# Substitutions in a nanobody designed against LpqN

The target was lipoprotein LpqN from Cellulomonas, possibly a single domain of it.

Target sequence: MTRTVRFPSDAFPAFPAIELDHPQGWAPGAGVGVVLAVTKRVAPRTFQPLVGVSVARFAPGYTLQDAIDTVLASVAPLAQYSELGRADLDVLGLPGFRIEGAFVHPQVGGLVQAARITVVDHGSAVDFVQITGTCTAVQAKGTLDEIRSIQASARLG

Starting nanobody (VHH), numbered sequentially along the chain: QVQLVESGGGLVQAGGSLRLSCAASERTFRYYDMGWFRQAPGKEREFVAAIGWSGGSTDYADSVKGRFTISRDNNKNTISLQMNSLKPEDTAVYYCAAEHRLLLSYDPRTYEHWGQGTQVTVSS

Backbone model:
Amino acid sequence: MTRTVRFPSDAFPAFPAIELDHPQGWAPGAGVGVVLAVTKRVAPRTFQPLVGVSVARFAPGYTLQDAIDTVLASVAPLAQYSELGRADLDVLGLPGFRIEGAFVHPQVGGLVQAARITVVDHGSAVDFVQITGTCTAVQAKGTLDEIRSIQASARLG
Amino acid sequence: QVQLVESGGGLVQAGGSLRLSCAASERTFRYYDMGWFRQAPGKEREFVAAIGWSGGSTDYADSVKGRFTISRDNNKNTISLQMNSLKPEDTAVYYCAAEHRLLLSYDPRTYEHWGQGTQVTVSS
């Protein structure tokens, strides 16, 4: 007797539907390892700020604290990392976490990154959702608030 | 301090296959997005393939889609590139590279760590 396996299904749930808003001066873009991205229009040969959404799927029992621990571990190797702030807050209307920091990239120079994370628990799987924005330290005065607004607009669709 | 070491390059006839491997010196690389780039003589280094830190997200240059497969094993701290149906235009030095996942770029200038490269030569 033949049996069927299906995606999506209860055992293999659909990935979350996610929406972002972006201000004038930004446009949809692409990035490595993201399901959704927007980029800011800048002069040629200038670092292009972006906000991207990544999704990683884990087995049942993966928690928001596991995701937080992963993000904190991921910044440890960054050169001259300086945390600007962190907080618990809702992300996608779910319990979440944000962290912002600055570091030195060997080729680009000073960068500022803002990450917001949550987990979406489907029962049979848990999706770690991270919304990450990056700009240079020089750009941050004008661009970091835009990044934060884009991150705050993120919602399940 | 962080080192990437490629292996598996060599000479192969057109239509053949090779598997490249890249070993990372530190387990913190499992939190990085990883990529393969290549550079032919007289050309700029170009994107070949990338894999996200969790292993679930992959992307490929149009010229290699359907022929190349990137994979990673975070327990062994390695990434691999399976190259099938090789063509003479695939001849290049292949580089393994790592980028902190927060940069989200195909541009080689944003990758923080690089291997020294392995030569792949595809004869007709």
């Amino acid at each position: 007797m033949t049996r069927t396996v299906r995606f999506p299904s209860d055992a293999f749930p659909a990935f979350p539907a996610i929406e972002l808003d972006h201000p004038q001066g930004w446009a949809p873009g692409a990035g490595v390892g993201v399901v959704l991205a927007v980029t800011k229009r800048v002069a040629p040969r200038t670092f292009q700020p972006l906000v991207g959404v990544s999704v990683a799927r884990f087995a049942p029992g993966y928690t928001l604290q596991d995701a937080i621990d992963t993000v904190l571990a991921s910044v440890a190797p960054l050169a001259q990392y300086s945390e600007l702030g962190r907080a618990d807050l809702d992300v996608l209307g779910l319990p979440g976490f944000r962290i912002e920091g600055a570091f030195v990239h060997p080729q680009v120079g000073g960068l500022v990154q803002a990450a917001r994370i949550t987990v979406v628990d489907h029962g049979s799987a848990v999706d770690f959702v991270q919304i990450t924005g990056t700009c240079t330290a020089v750009q941050a005065k004008g661009t970091l608030d835009e990044i934060r607004s884009i991150q705050a607009s993120a919602r399940l669709g | 301090q962080v080192q990437l070491v490629e292996s598996g390059g060599g000479l192969v006839q057109a239509g053949g296959s090779l598997r490249l491997s890249c070993a990372a010196s530190e387990r913190t690389f499992r939190y990085y997005d990883m990529g393969w780039f290549r550079q032919a003589p007289g050309k700029e280094r170009e994107f070949v393939a990338a894999i996200g830190w969790s292993g679930g997200s992959t992307d490929y240059a149009d010229s290699v889609k359907g022929r190349f497969t990137i994979s990673r094993d975070n327990n062994k701290n390695t990434i691999s590139l399976q190259m099938n149906s090789l063509k003479p235009e695939d001849t290049a030095v292949y580089y393994c590279a790592a980028e902190h996942r927060l940069l989200l770029s195909y541009d080689p200038r944003t990758y923080e760590h690089w291997g020294q490269g392995t030569q792949v030569t595809v004869s007709s």

All structures and binding outcomes described here were computed by a prediction model, and none was measured.

## 1. E99->K

The first variant reversed a charge in the binder's CDR3, where E99 had no steady contact with the target. The predicted effect of E99->K on binding was essentially nil, so the starting design remained the baseline.

K99 found no steady partner either. Elsewhere, binder R109 gained a hydrogen bond to the backbone of target R45, without any overall benefit. Apparently a positive charge at position 99 was not enough by itself to matter.

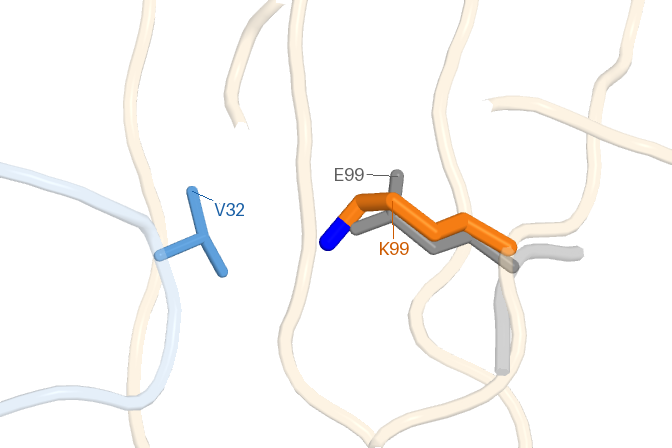
E99->K near target V32, with the old side chain in gray, the new one in orange and target residues in blue. In every panel, a dashed line is a polar contact in that particular model; the text counts only contacts that most of the models share.

## 2. Y106->R

Binder Y106, also in CDR3, rested against V32 in a loop of the target. According to the prediction, Y106->R made the binder worse at holding the target, and it was dropped.

The variant had no reliable pose, so its contacts could not be read. A valine offers nothing to a charged group, and arginine may have been a poor fit for that nonpolar surface.

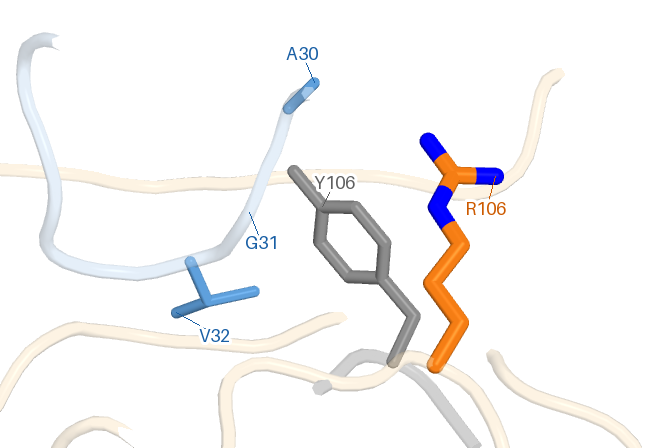
Y106->R with target A30, G31 and V32.

## 3. Y106->L

Next, the same tyrosine beside target V32 was replaced with leucine. With Y106->L introduced, predicted binding stayed about the same, and the baseline kept its tyrosine.

L106 lay along target A30, G31 and V32. Binder D33 also came against V32, and binder L104 against target T132. Leucine seemed able to cover the loop adequately, which suggested that nonpolar contact mattered more here than the aromatic ring.

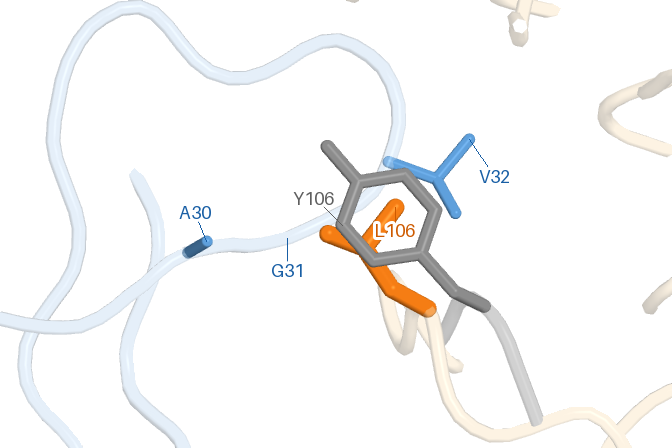
Y106->L beside target A30, G31 and V32.

## 4. S105->G

Binder S105 in CDR3 only grazed target V32, and this substitution removed its side chain. The model indicated that S105->G would probably improve binding by a large margin. The variant became the new baseline.

G105 still only brushed V32, but binder H100 gained a hydrogen bond to target Q113. The local contacts did not explain so large a gain. Glycine can adopt backbone angles that are difficult for other residues, so it may have let CDR3 settle more comfortably against the target.

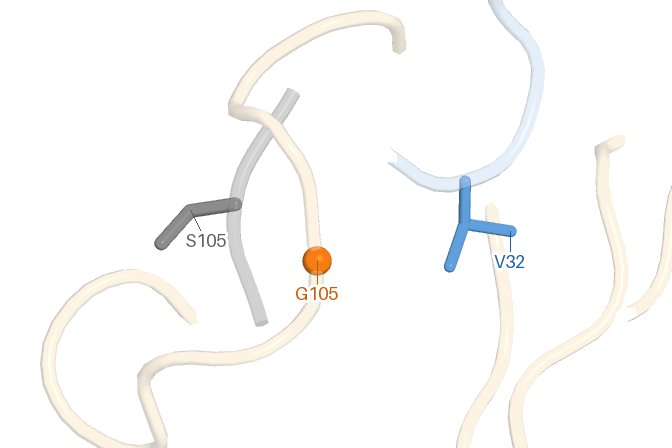
S105->G next to target V32.

## 5. A50->M

In the binder's CDR2, the small side chain of A50 sat against target V32. For A50->M, the computed verdict on binding was unfavorable, and alanine stayed.

M50 still touched V32, but binder S57 lost its hydrogen bond to the backbone of target G33. Methionine suits a valine chemically, so size was the likelier problem. The longer side chain may have nudged CDR2 away from the target loop.

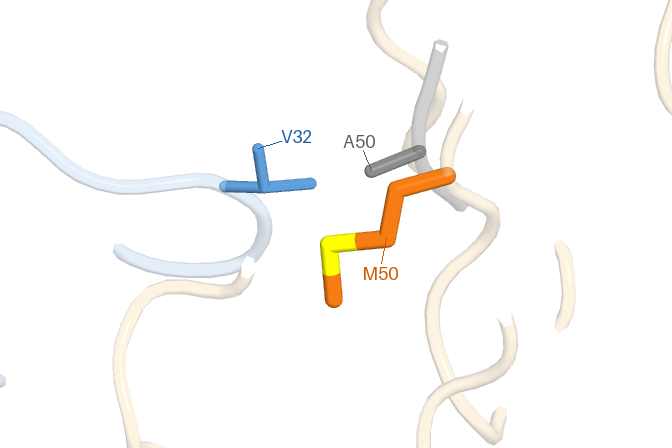
A50->M with target V32.

## 6. R101->F

Binder R101 in CDR3 formed a hydrogen bond with target Q130. Once R101->F was made, binding was expected to increase relative to the baseline. The substitution was carried forward alongside S105->G.

F101 nestled against target T70, V71 and S74 on a helix and F128 on a strand, while its backbone hydrogen-bonded to Q130. Binder W53 gained contact with target F58, binder H100 hydrogen-bonded to target S74, and the backbone of binder L102 bonded to target Q113. In exchange, the binder gave up the contact of A50 with target V32, the bond from S57 to the target G33 backbone, and the bond from H100 to target Q113.

The space between helix and sheet was largely nonpolar, and a phenyl ring probably filled it better than a flexible, charged arginine. The backbone bond meant that Q130 still had a polar partner.

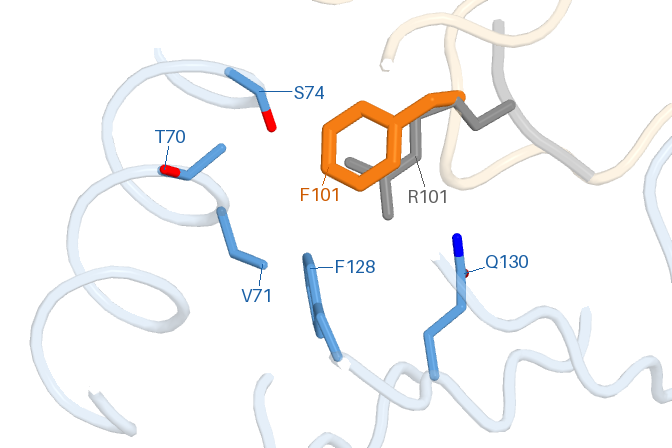
R101->F among target T70, V71, S74, F128 and Q130.

## 7. Y106->V

In the current baseline, binder Y106 touched target G31 and L50 and hydrogen-bonded to target Q48. The prediction for Y106->V showed no real effect on binding, so the baseline was unchanged.

V106 kept only the contact with G31. Losing the ring and its hydrogen bond at so little cost suggested that neither was essential. Together with the leucine and arginine variants, this pointed to a position that tolerated hydrophobic residues of different sizes but was less suited to a long, charged one.

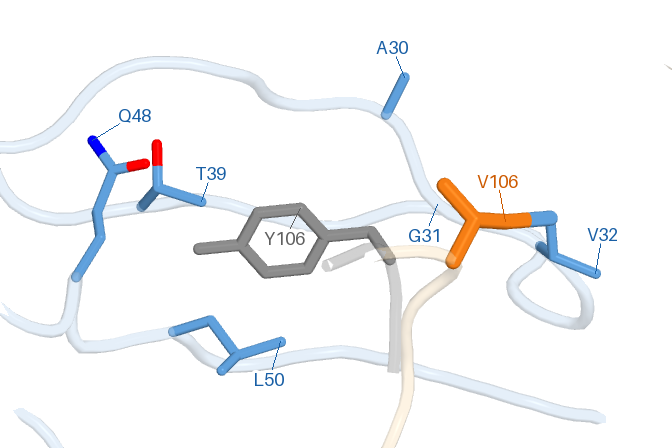
Y106->V with target A30, G31, V32, T39, Q48 and L50.

## 8. L102->Y

Binder L102 in CDR3 leaned on target Q113 and also hydrogen-bonded to it through its backbone. According to the prediction, L102->Y left the binder much worse at holding the target. Leucine was retained.

Y102 lay against target S54 and T132 and formed a hydrogen bond with S54. Binder A50 regained target V32, binder L103 met target F47, and the backbone of binder Y111 bonded to target Q107. However, binder F101 lost both its contact with target F128 and its backbone bond to target Q130, and binder W53 lost target F58.

The tyrosine was probably too bulky for the leucine's place, and accommodating it appeared to unseat the neighboring aromatic residues. The new hydrogen bonds did not make up for that.

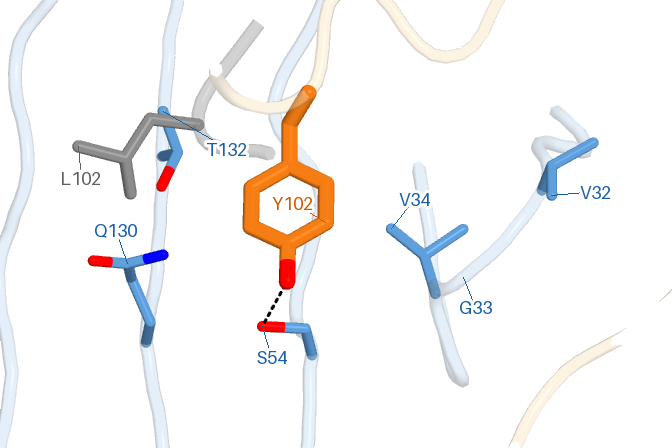
L102->Y with target V32, G33, V34, S54, Q130 and T132, showing the old binder laid onto the new pose.

## 9. Y31->R

Binder Y31 in CDR1 lay on the target helix, across T70, A73 and S74. With Y31->R in the binder, predicted binding weakened sharply, and the variant was discarded.

The model could not place this variant with confidence. Those small helix residues offered a fairly flat surface with no acidic partner, which would plausibly suit a ring better than arginine.

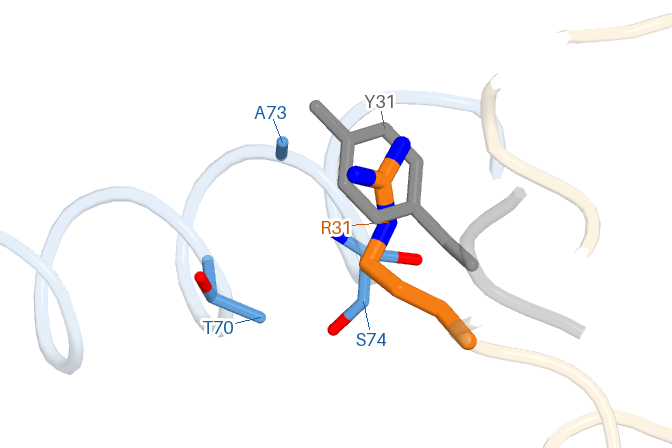
Y31->R at target T70, A73 and S74.

## 10. Y31->G

This variant removed the side chain of binder Y31, which covered target T70, A73 and S74. The model indicated that Y31->G would probably compromise binding severely, so the baseline stood.

Again, no dependable pose emerged. Since glycine adds neither charge nor bulk, the simplest inference was that the tyrosine itself contributed something important, although a floppier CDR1 could also have played a part.

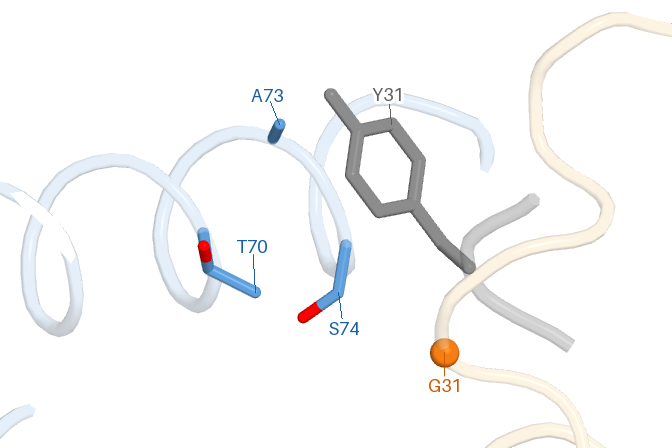
Y31->G at target T70, A73 and S74.

## 11. E99->R

Binder E99 still had no steady contact with the target when it was replaced with arginine. For E99->R, the computed verdict on binding was favorable. It joined S105->G and R101->F in the baseline.

R99 made only glancing contact with target V32, while binder L103 gained contact with target L111. That did little to explain the improvement, which may have come indirectly through the shape of CDR3. Lysine had been neutral here, but in an earlier baseline, so the difference could have reflected either arginine's guanidinium group or the intervening substitutions.

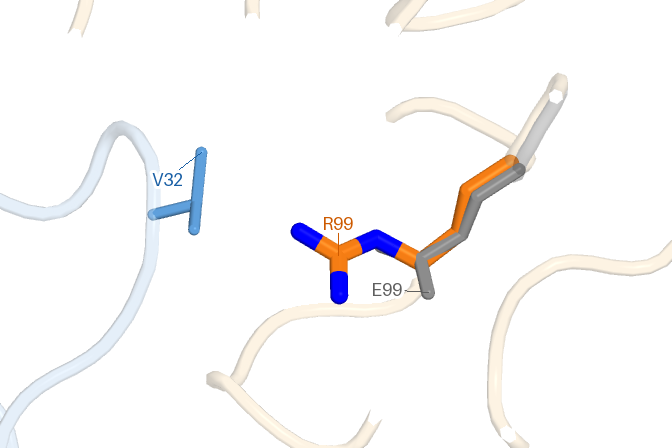
E99->R near target V32.

## 12. S54->N

Binder S54 in CDR2 was just within reach of target A56 and F58. Once S54->N was made, binding was expected to stay level with the baseline, and the substitution was not carried forward.

N54 pressed against A56 and hydrogen-bonded to the backbone of target R57. A bond at the edge of an interface often gains little, because both partners must give up bonds to water, and that may have been the case here.

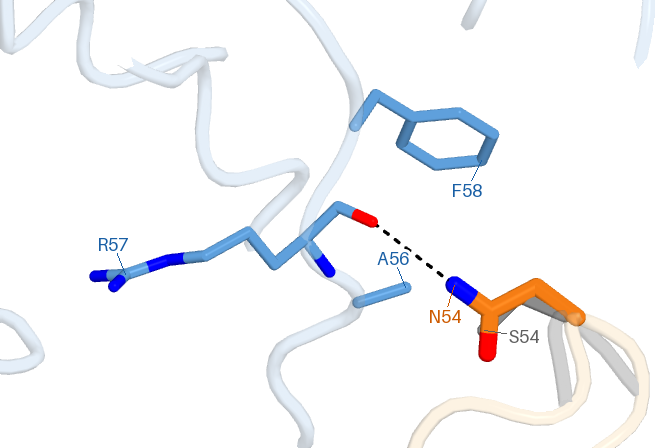
S54->N with target A56, R57 and F58.

## 13. L103->F

Binder L103 in CDR3 sat against target L111 and T134. The predicted effect of L103->F on binding was strongly unfavorable, and the baseline kept its leucine.

F103 of the binder touched target F47, H105 and L111, but its neighbors suffered. Binder L102 lost its backbone bond to target Q113 and its contact with target A115. Binder G105 lost a backbone-to-backbone hydrogen bond that it made with target V32 in this baseline. As at position 102, a larger ring seemed to find room only by pulling the surrounding loop out of place.

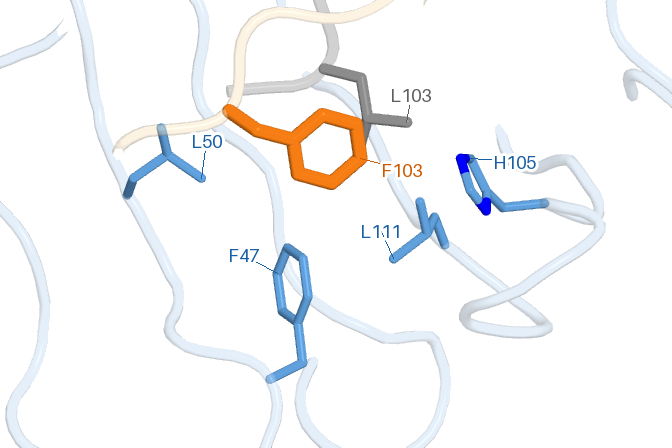
L103->F with target F47, L50, H105 and L111, showing the old binder laid onto the new pose.

## 14. Y31->L

Here leucine replaced binder Y31, which still lay across target T70, A73 and S74. According to the prediction, Y31->L made the binder far worse at holding the target, and it was set aside.

This variant also lacked a trustworthy pose. With arginine, glycine and leucine all faring badly, hydrophobicity alone seemed insufficient. The helix probably favored tyrosine's broad, flat ring, though no other aromatic residue was tried.

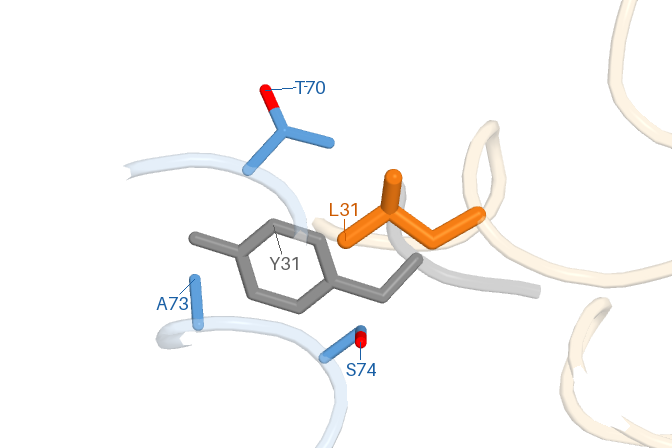
Y31->L at target T70, A73 and S74.

## 15. R109->M

Binder R109 in CDR3 skimmed target R45, F47, H105, Q107 and V108. With R109->M introduced, predicted binding remained about the same, and arginine stayed in the baseline.

M109 settled against target V108, while binder Y106 lost contact with target V32. The changes may have offset each other, or this loosely engaged position may simply have contributed little.

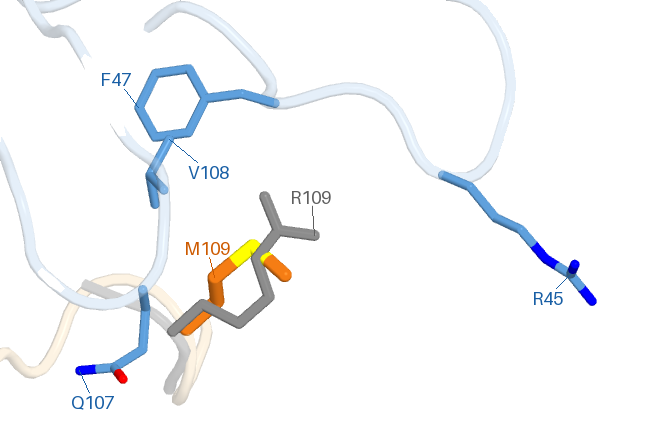
R109->M with target R45, F47, Q107 and V108.

## 16. F101->T

Binder F101 was seated against target T70, V71 and F128, with its backbone bonded to target Q130. The model indicated that F101->T would probably weaken binding greatly, so phenylalanine was retained.

The pose shifted, and T101 ended up against the target's F103 and H105. Binder L102 gained contact with target T132 and a backbone bond to target T134, and binder L103 met target F47. Meanwhile, binder W53 lost target F58, binder H100 lost its bond to target S74, and binder L102 lost target A115.

Threonine was presumably too small to fill the space between helix and sheet. Along with the arginine result, this suggested that a large nonpolar group at position 101 helped fix the position of the whole loop.

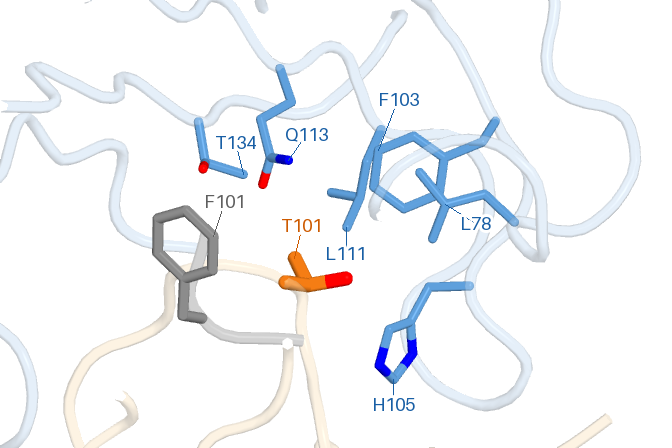
F101->T with target L78, F103, H105, L111, Q113 and T134, showing the old binder laid onto the new pose.

## The best design and what the target favored

The best design was variant 11, which combined S105->G, R101->F and E99->R. It had a confidently modelled interface and was predicted to bind far better than the starting nanobody.

Final sequence: QVQLVESGGGLVQAGGSLRLSCAASERTFRYYDMGWFRQAPGKEREFVAAIGWSGGSTDYADSVKGRFTISRDNNKNTISLQMNSLKPEDTAVYYCAARHFLLLGYDPRTYEHWGQGTQVTVSS

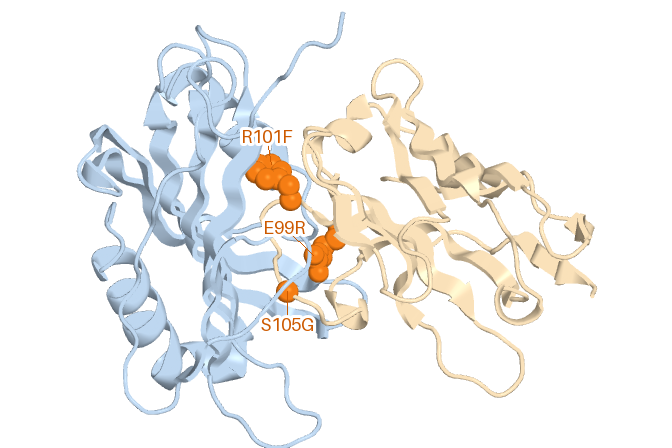
The whole final complex, with the target in pale blue, the binder in pale orange and the side chains that differ from the start as orange spheres.

The predictions favored aromatic side chains along the target helix and the adjoining sheet. Binder Y31 covered target T70, A73 and S74, and binder F101 fitted against target T70, V71 and F128. Binder W53, which was never varied, lay against target A56, F58, T70 and F128.

In the middle of CDR3, the predictions favored leucine over larger rings, with binder L102 on target Q113 and A115 and binder L103 on target L111 and T134. Backbone hydrogen bonds accompanied this packing, from binder F101, L102 and G105 to target Q130, Q113 and V32, respectively. Binder H100, also never varied, bonded to target S74.

Near target V32, small residues were preferred at binder positions 50 and 105, alanine and glycine respectively, while position 106 accepted tyrosine, leucine or valine. Arginine was favored at binder position 99 for reasons that remained unclear, and the substitutions at positions 54 and 109 made little difference.

The predictions argued against giving up the binder's rings at 31 or 101, adding bulk at 50, 102 or 103, and placing arginine at 106. Above all, they disfavored gaining new contacts at the cost of the aromatic packing and backbone bonds that appeared to hold CDR3 in place.